Designing a minibinder for a Spiroplasma JAB domain protein

The target is a JAB domain-containing protein from an unclassified Spiroplasma, and the sequence may represent a single domain.

Target sequence: MGAVLAGIAIPVIKNLWNSVSGSIKLPGGIESQKKYFKIIIPEDVFNLVNAYYQNLTQEHFYLLLLNNQNKLIHQNLLYKGTNDTMKIDVKDMLHLTLIHKSSKVICIHNHPSGNSEPSLSDLYIIEEIKKNFQIFNITLVDHIIIGKGNYFSINLNKKYYKLK

Starting minibinder, 79 residues: MEEELRELLSKYGPSEAEDEVRELIDEAGSVEDAINLFFIISDYADEYLEEYGDEDDEEMQAYVSLLKYVADRAHELLQ

The site is mostly helical. The target offers hydrophobic Val90, Leu94, Leu98, Ile99, Ile135 and Phe136, alongside polar or charged Lys91, His95, Lys101, Glu128 and Asn132. The binder faces it with helices 3 and 4.

All structures and outcomes here are computed, not measured in a laboratory. Each round alters the best design so far, called the reference, and is compared with it.

1. Q: What happens when binder Asp46 goes to Met in helix 3, and Glu55 to Tyr in a loop? A: Predicted binding is sharply reduced, and the start remains the reference. Neither original residue touches the target consistently, yet the variant cannot be placed reliably. Both substitutions remove negative charge, but the contacts do not explain the loss.

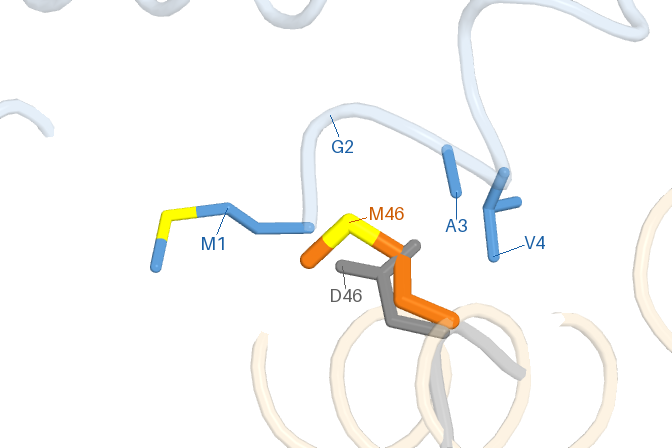
Binder Asp46 to Met is overlaid on the reference pose near target Met1 to Val4, with the old side chain gray, the new one orange and target residues blue. Throughout, dashed lines are the polar contacts of just the one model drawn; the description keeps to bonds found in a majority of the models.

2. Q: How does the binder fare with Ala71 to Glu and Leu78 to His, both in helix 4? A: It ranks far lower, with no dependable placement. In the reference, Ala71 lies against target Ile135 and Phe136, and Leu78 against target Leu98. Polar replacements probably pay a price for shedding water beside these hydrophobic residues.

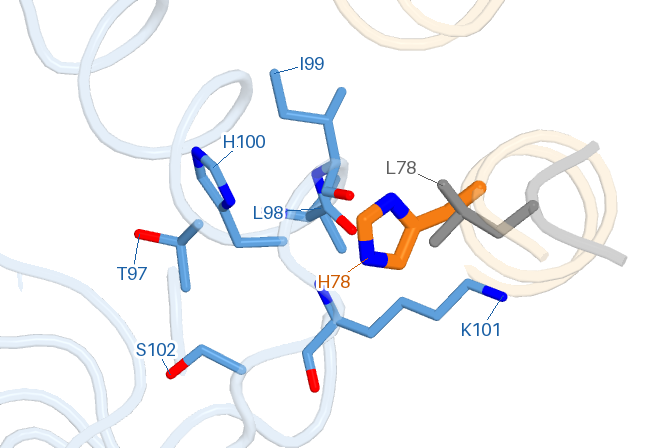
Binder Leu78 to His is overlaid on the reference pose near target Leu98, Ile99 and Lys101.

3. Q: What about binder Asp46 to Tyr with Ala71 to Val? A: The modelled interaction gets much weaker, and its geometry is uncertain. Asp46 has no regular partner, while Ala71 meets target Ile135 and Phe136. Valine is hydrophobic, but its branched side chain may crowd that spot and suits a helix less well. Either substitution could be responsible.

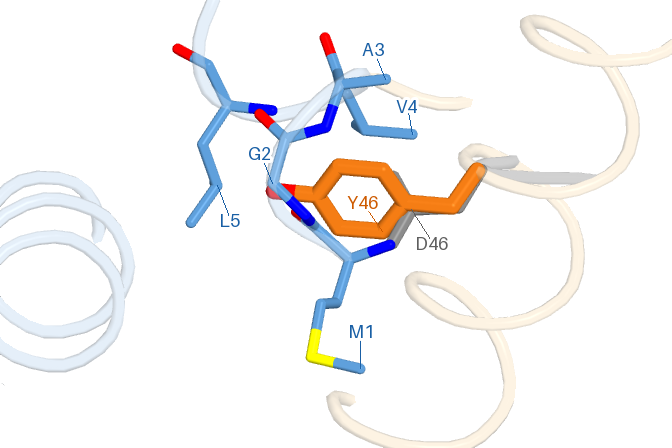
Binder Asp46 to Tyr is superimposed on the reference pose beside target Met1 to Leu5.

4. Q: What follows from Phe38 to Leu and Ala45 to Arg in the binder's helix 3? A: The variant underperforms badly in silico and finds no convincing position. The Phe38 ring rests against target Asn132, Ile135 and Phe136, a surface that leucine may cover less fully. Ala45 has no lasting target contact, though the arginine could also contribute.

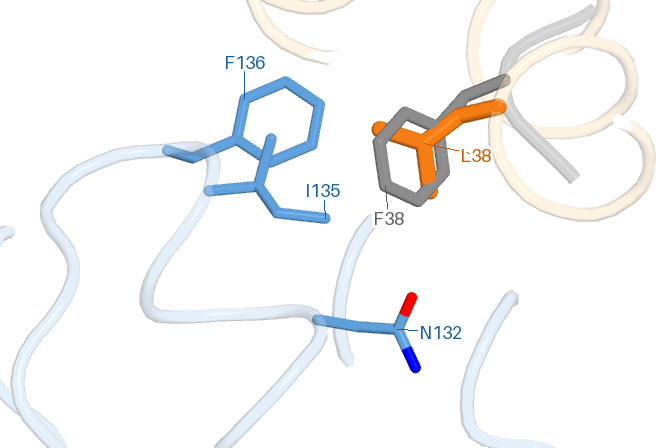
Binder Phe38 to Leu is shown with target Asn132, Ile135 and Phe136.

5. Q: Where do binder Glu55 to Asp and Leu78 to Phe leave the design? A: It ranks far lower, without a reliable bound arrangement. The loop substitution keeps its charge and involves no steady contact. That casts suspicion on position 78, where a rigid ring may fit target Leu98 less well than leucine does, although the effects are not separated.

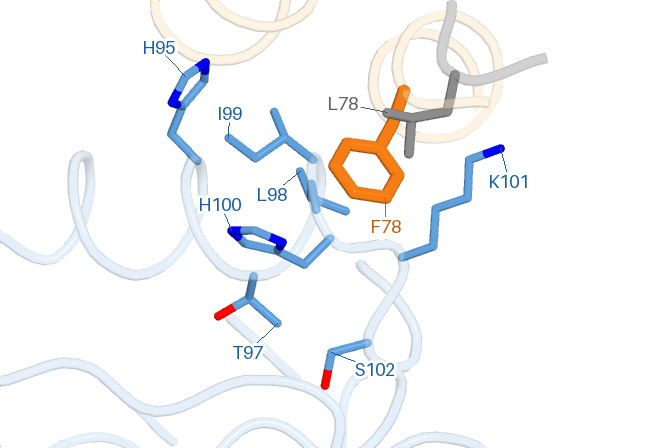
Binder Leu78 to Phe is overlaid on the reference pose near target His95, Leu98 and Ile99.

6. Q: Suppose binder Phe39 goes to Leu in helix 3, and Ala74 to Ile in helix 4? A: The pair is predicted to destabilize the complex greatly, leaving the new contacts unknown. In the reference, Phe39 spans target Val90, Lys91, Leu94 and Asn132, and Ala74 touches target Phe136. Shrinking the first may leave a gap, while enlarging the second may cause crowding.

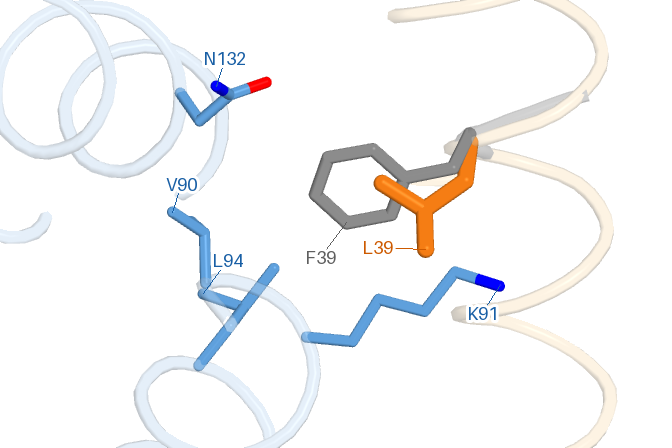
Binder Phe39 to Leu is placed on the reference pose among target Val90, Lys91, Leu94 and Asn132.

7. Q: What do Ala71 to Tyr and His75 to Met do in the binder's helix 4? A: Predicted binding is greatly reduced, and no trustworthy pose emerges. Tyrosine may be too large for alanine's place beside target Ile135 and Phe136. Binder His75 hydrogen bonds to the backbone of target Phe136, a bond methionine is unlikely to replace.

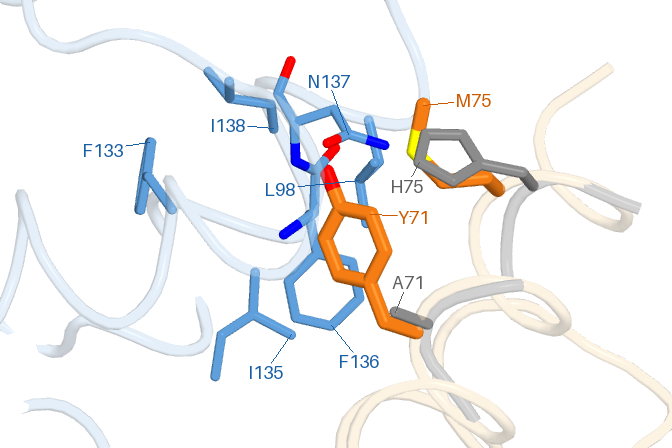
Binder Ala71 to Tyr and His75 to Met are overlaid on the reference pose near target Ile135, Phe136 and Asn137.

8. Q: And binder Ala45 to Trp with His75 to Tyr? A: The modelled interaction gets far weaker, so the start is still the reference. The variant's placement is unresolved. Tyrosine can hydrogen bond, but its longer reach may miss the target Phe136 backbone. Tryptophan also adds considerable bulk at a position with no regular target partner.

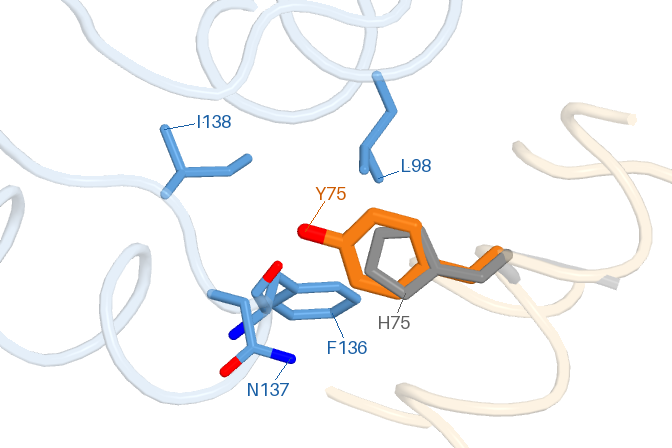
Binder His75 to Tyr is superimposed on the reference pose near target Leu98, Phe136 and Asn137.

9. Q: What comes of Ile35 to Leu and Asn36 to Asp in the binder's helix 3? A: Predicted binding is greatly improved, and both substitutions enter the reference. Leu35 keeps isoleucine's contacts with target Lys91, Leu94, His95 and Leu98 and also reaches Phe136. Where Asn36 only grazes target Lys91, Asp36 forms a salt bridge. Better shape and complementary charge plausibly both help.

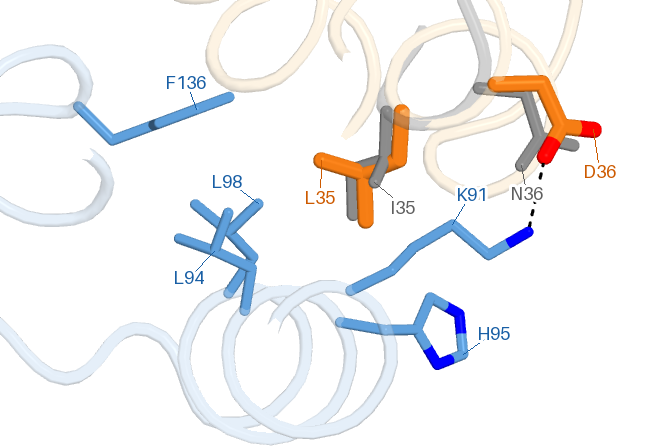
Binder Ile35 to Leu and Asn36 to Asp are shown with target Lys91, Leu94, His95, Leu98 and Phe136.

10. Q: How about binder Ile25 to Val in helix 2, with Ser42 to Arg in helix 3? A: The variant ranks higher and becomes the reference, carrying both forward. Ser42 just brushes target Asn132, whereas the longer Arg42 hydrogen bonds to it and forms a salt bridge with target Glu128. That is a plausible source of the gain, though Val25, which like isoleucine lacks steady target contact, could act indirectly.

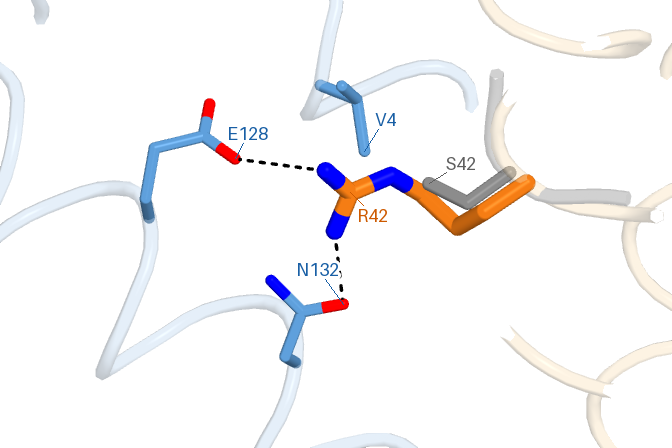
Binder Ser42 to Arg appears with target Val4, Glu128 and Asn132.

11. Q: What is the effect of binder Phe39 to His and Ala71 to Met? A: The design underperforms heavily in silico and cannot be positioned with confidence. Histidine offers a smaller, more polar ring to target Val90 and Leu94. Methionine may overfill the space by target Ile135 and Phe136, consistent with the other larger residues tried at binder position 71.

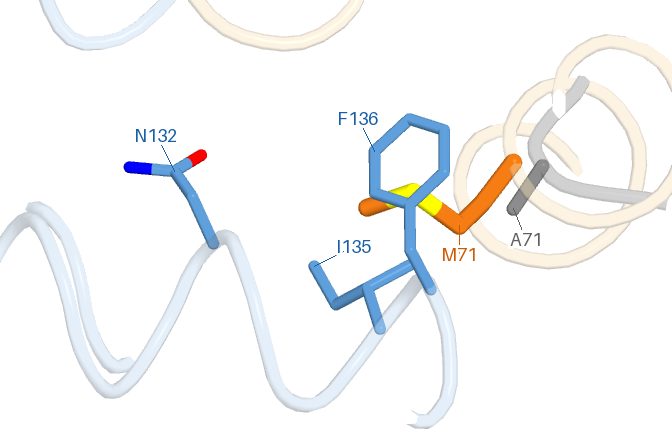
Binder Ala71 to Met is overlaid on the reference pose beside target Asn132, Ile135 and Phe136.

12. Q: How does the binder respond to Val64 to Ile and Lys68 to Ile in helix 4? A: It ranks far lower. Ile64 reaches target Ile8, where valine has no regular partner, and position 68 only skims target Ile135 before and after. These contacts do not account for the drop, but they show that an added contact need not improve a prediction.

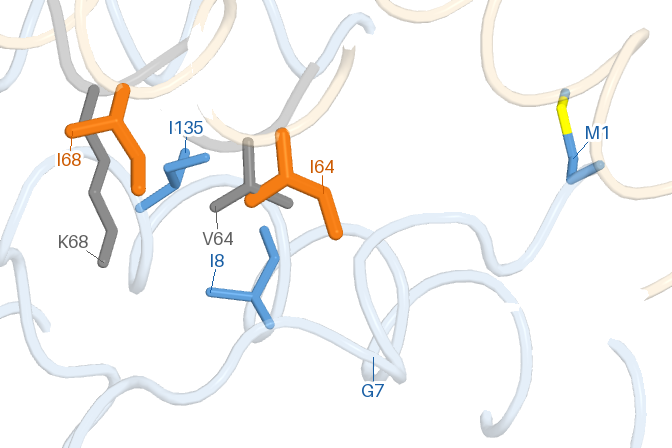
Binder Val64 to Ile and Lys68 to Ile are shown with target Ile8 and Ile135.

13. Q: What if binder Glu55 goes to Leu in the loop, and Leu67 to Ala in helix 4? A: The modelled interaction gets weaker, and the reference stands. Leu67 sits against target Ile135, which alanine scarcely reaches, while position 55 still has no steady partner. Binder Ala74 gains contact with target Phe136, apparently too little to offset the lost hydrophobic packing.

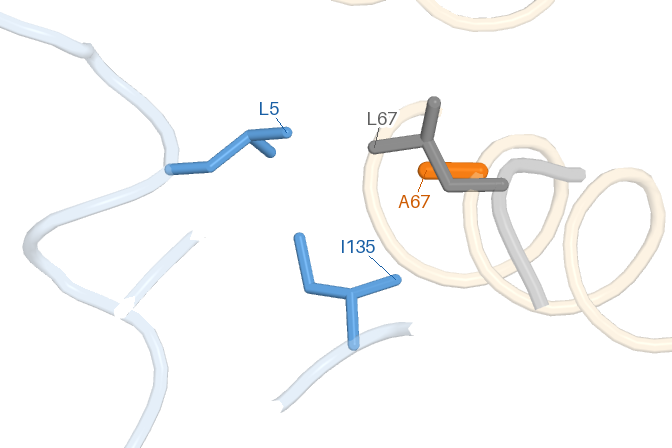
Binder Leu67 to Ala appears beside target Leu5 and Ile135.

14. Q: What results from binder Asp36 to Asn and Arg42 to Ser, restoring their starting identities? A: This is predicted to destabilize the complex severely. Asn36 hydrogen bonds to target Lys91 in place of the salt bridge, and Ser42 loses target Glu128 and hardly meets Asn132. Since binder Leu35 and Val25 remain, the charged pair evidently matters, though each member's share is unknown.

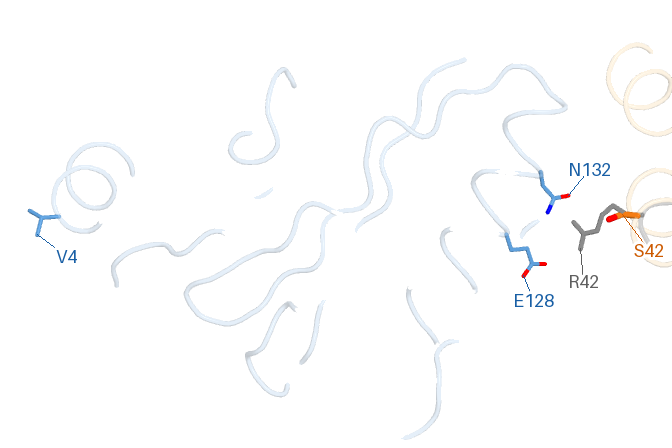
Binder Arg42 to Ser is shown with target Val4, Glu128 and Asn132.

15. Q: How do binder Leu35 to His and Phe38 to His fare? A: Predicted binding is steeply reduced, with no credible bound pose. In the reference, Leu35 lies against target residues including Leu94, Leu98 and Phe136, and Phe38 covers target Ile135 and Phe136. Histidines are probably too polar for this hydrophobic centre.

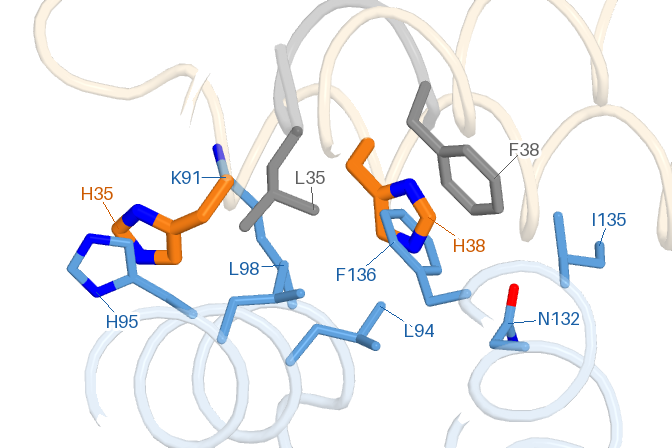
Binder Leu35 to His and Phe38 to His are overlaid on the reference pose near target Leu94, Leu98, Ile135 and Phe136.

16. Q: What happens with binder Phe39 to Leu and Asp46 to Ala? A: The variant ranks far lower. Leu39 keeps target Lys91 but loses Val90, Leu94 and Asn132, and position 46 remains without a steady partner. Elsewhere, binder Glu32 gains a salt bridge to target Lys91 and binder Phe38 meets target Leu94, but binder Arg42 loses its bridge to target Glu128. The smaller side chain at 39 may let the interface shift unfavorably.

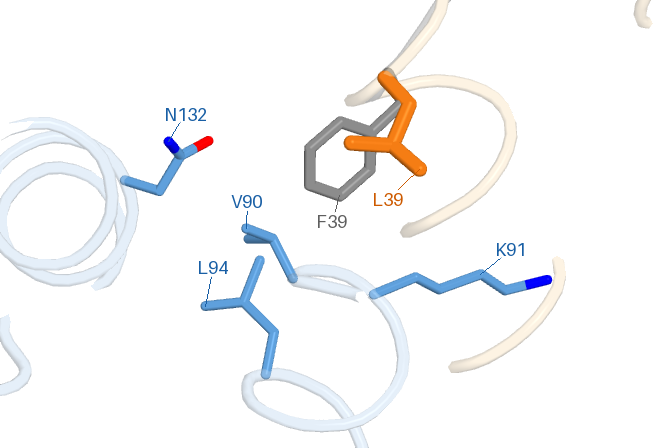
Binder Phe39 to Leu is shown with target Val90, Lys91, Leu94 and Asn132.

The best design overall is the reference from round 10, carrying Ile25 to Val, Ile35 to Leu, Asn36 to Asp and Ser42 to Arg. It ranks far higher than the start, and its interface is predicted with confidence.

Final sequence: MEEELRELLSKYGPSEAEDEVRELVDEAGSVEDALDLFFIIRDYADEYLEEYGDEDDEEMQAYVSLLKYVADRAHELLQ

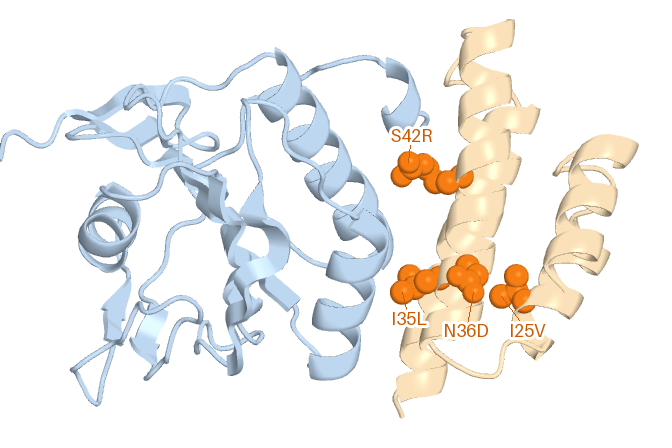
The whole final complex shows the target in pale blue and the binder in pale orange, with side chains that differ from the start as orange spheres.

What does this target want from a binder? The predictions favor a hydrophobic centre on binder helix 3: Val31 and Leu35 against target His95 and Leu98, Phe38 over target Ile135 and Phe136, and Phe39 over target Val90 and Leu94. Beside it they favor complementary charges, with binder Asp36 facing target Lys91 and binder Arg42 reaching target Glu128 and Asn132.

On binder helix 4, they favor Leu67 against target Ile135, a small Ala71 beside target Ile135 and Phe136, His75 bonding to the target Phe136 backbone, and Leu78 against target Leu98.

Because substitutions come in pairs, these preferences for single positions are inferences. Within that limit, the predictions argue against giving the binder polar residues in its hydrophobic centre, smaller side chains at 38, 39 or 67, added bulk at 71, rings at 78, replacements for His75, or neutral residues at both 36 and 42.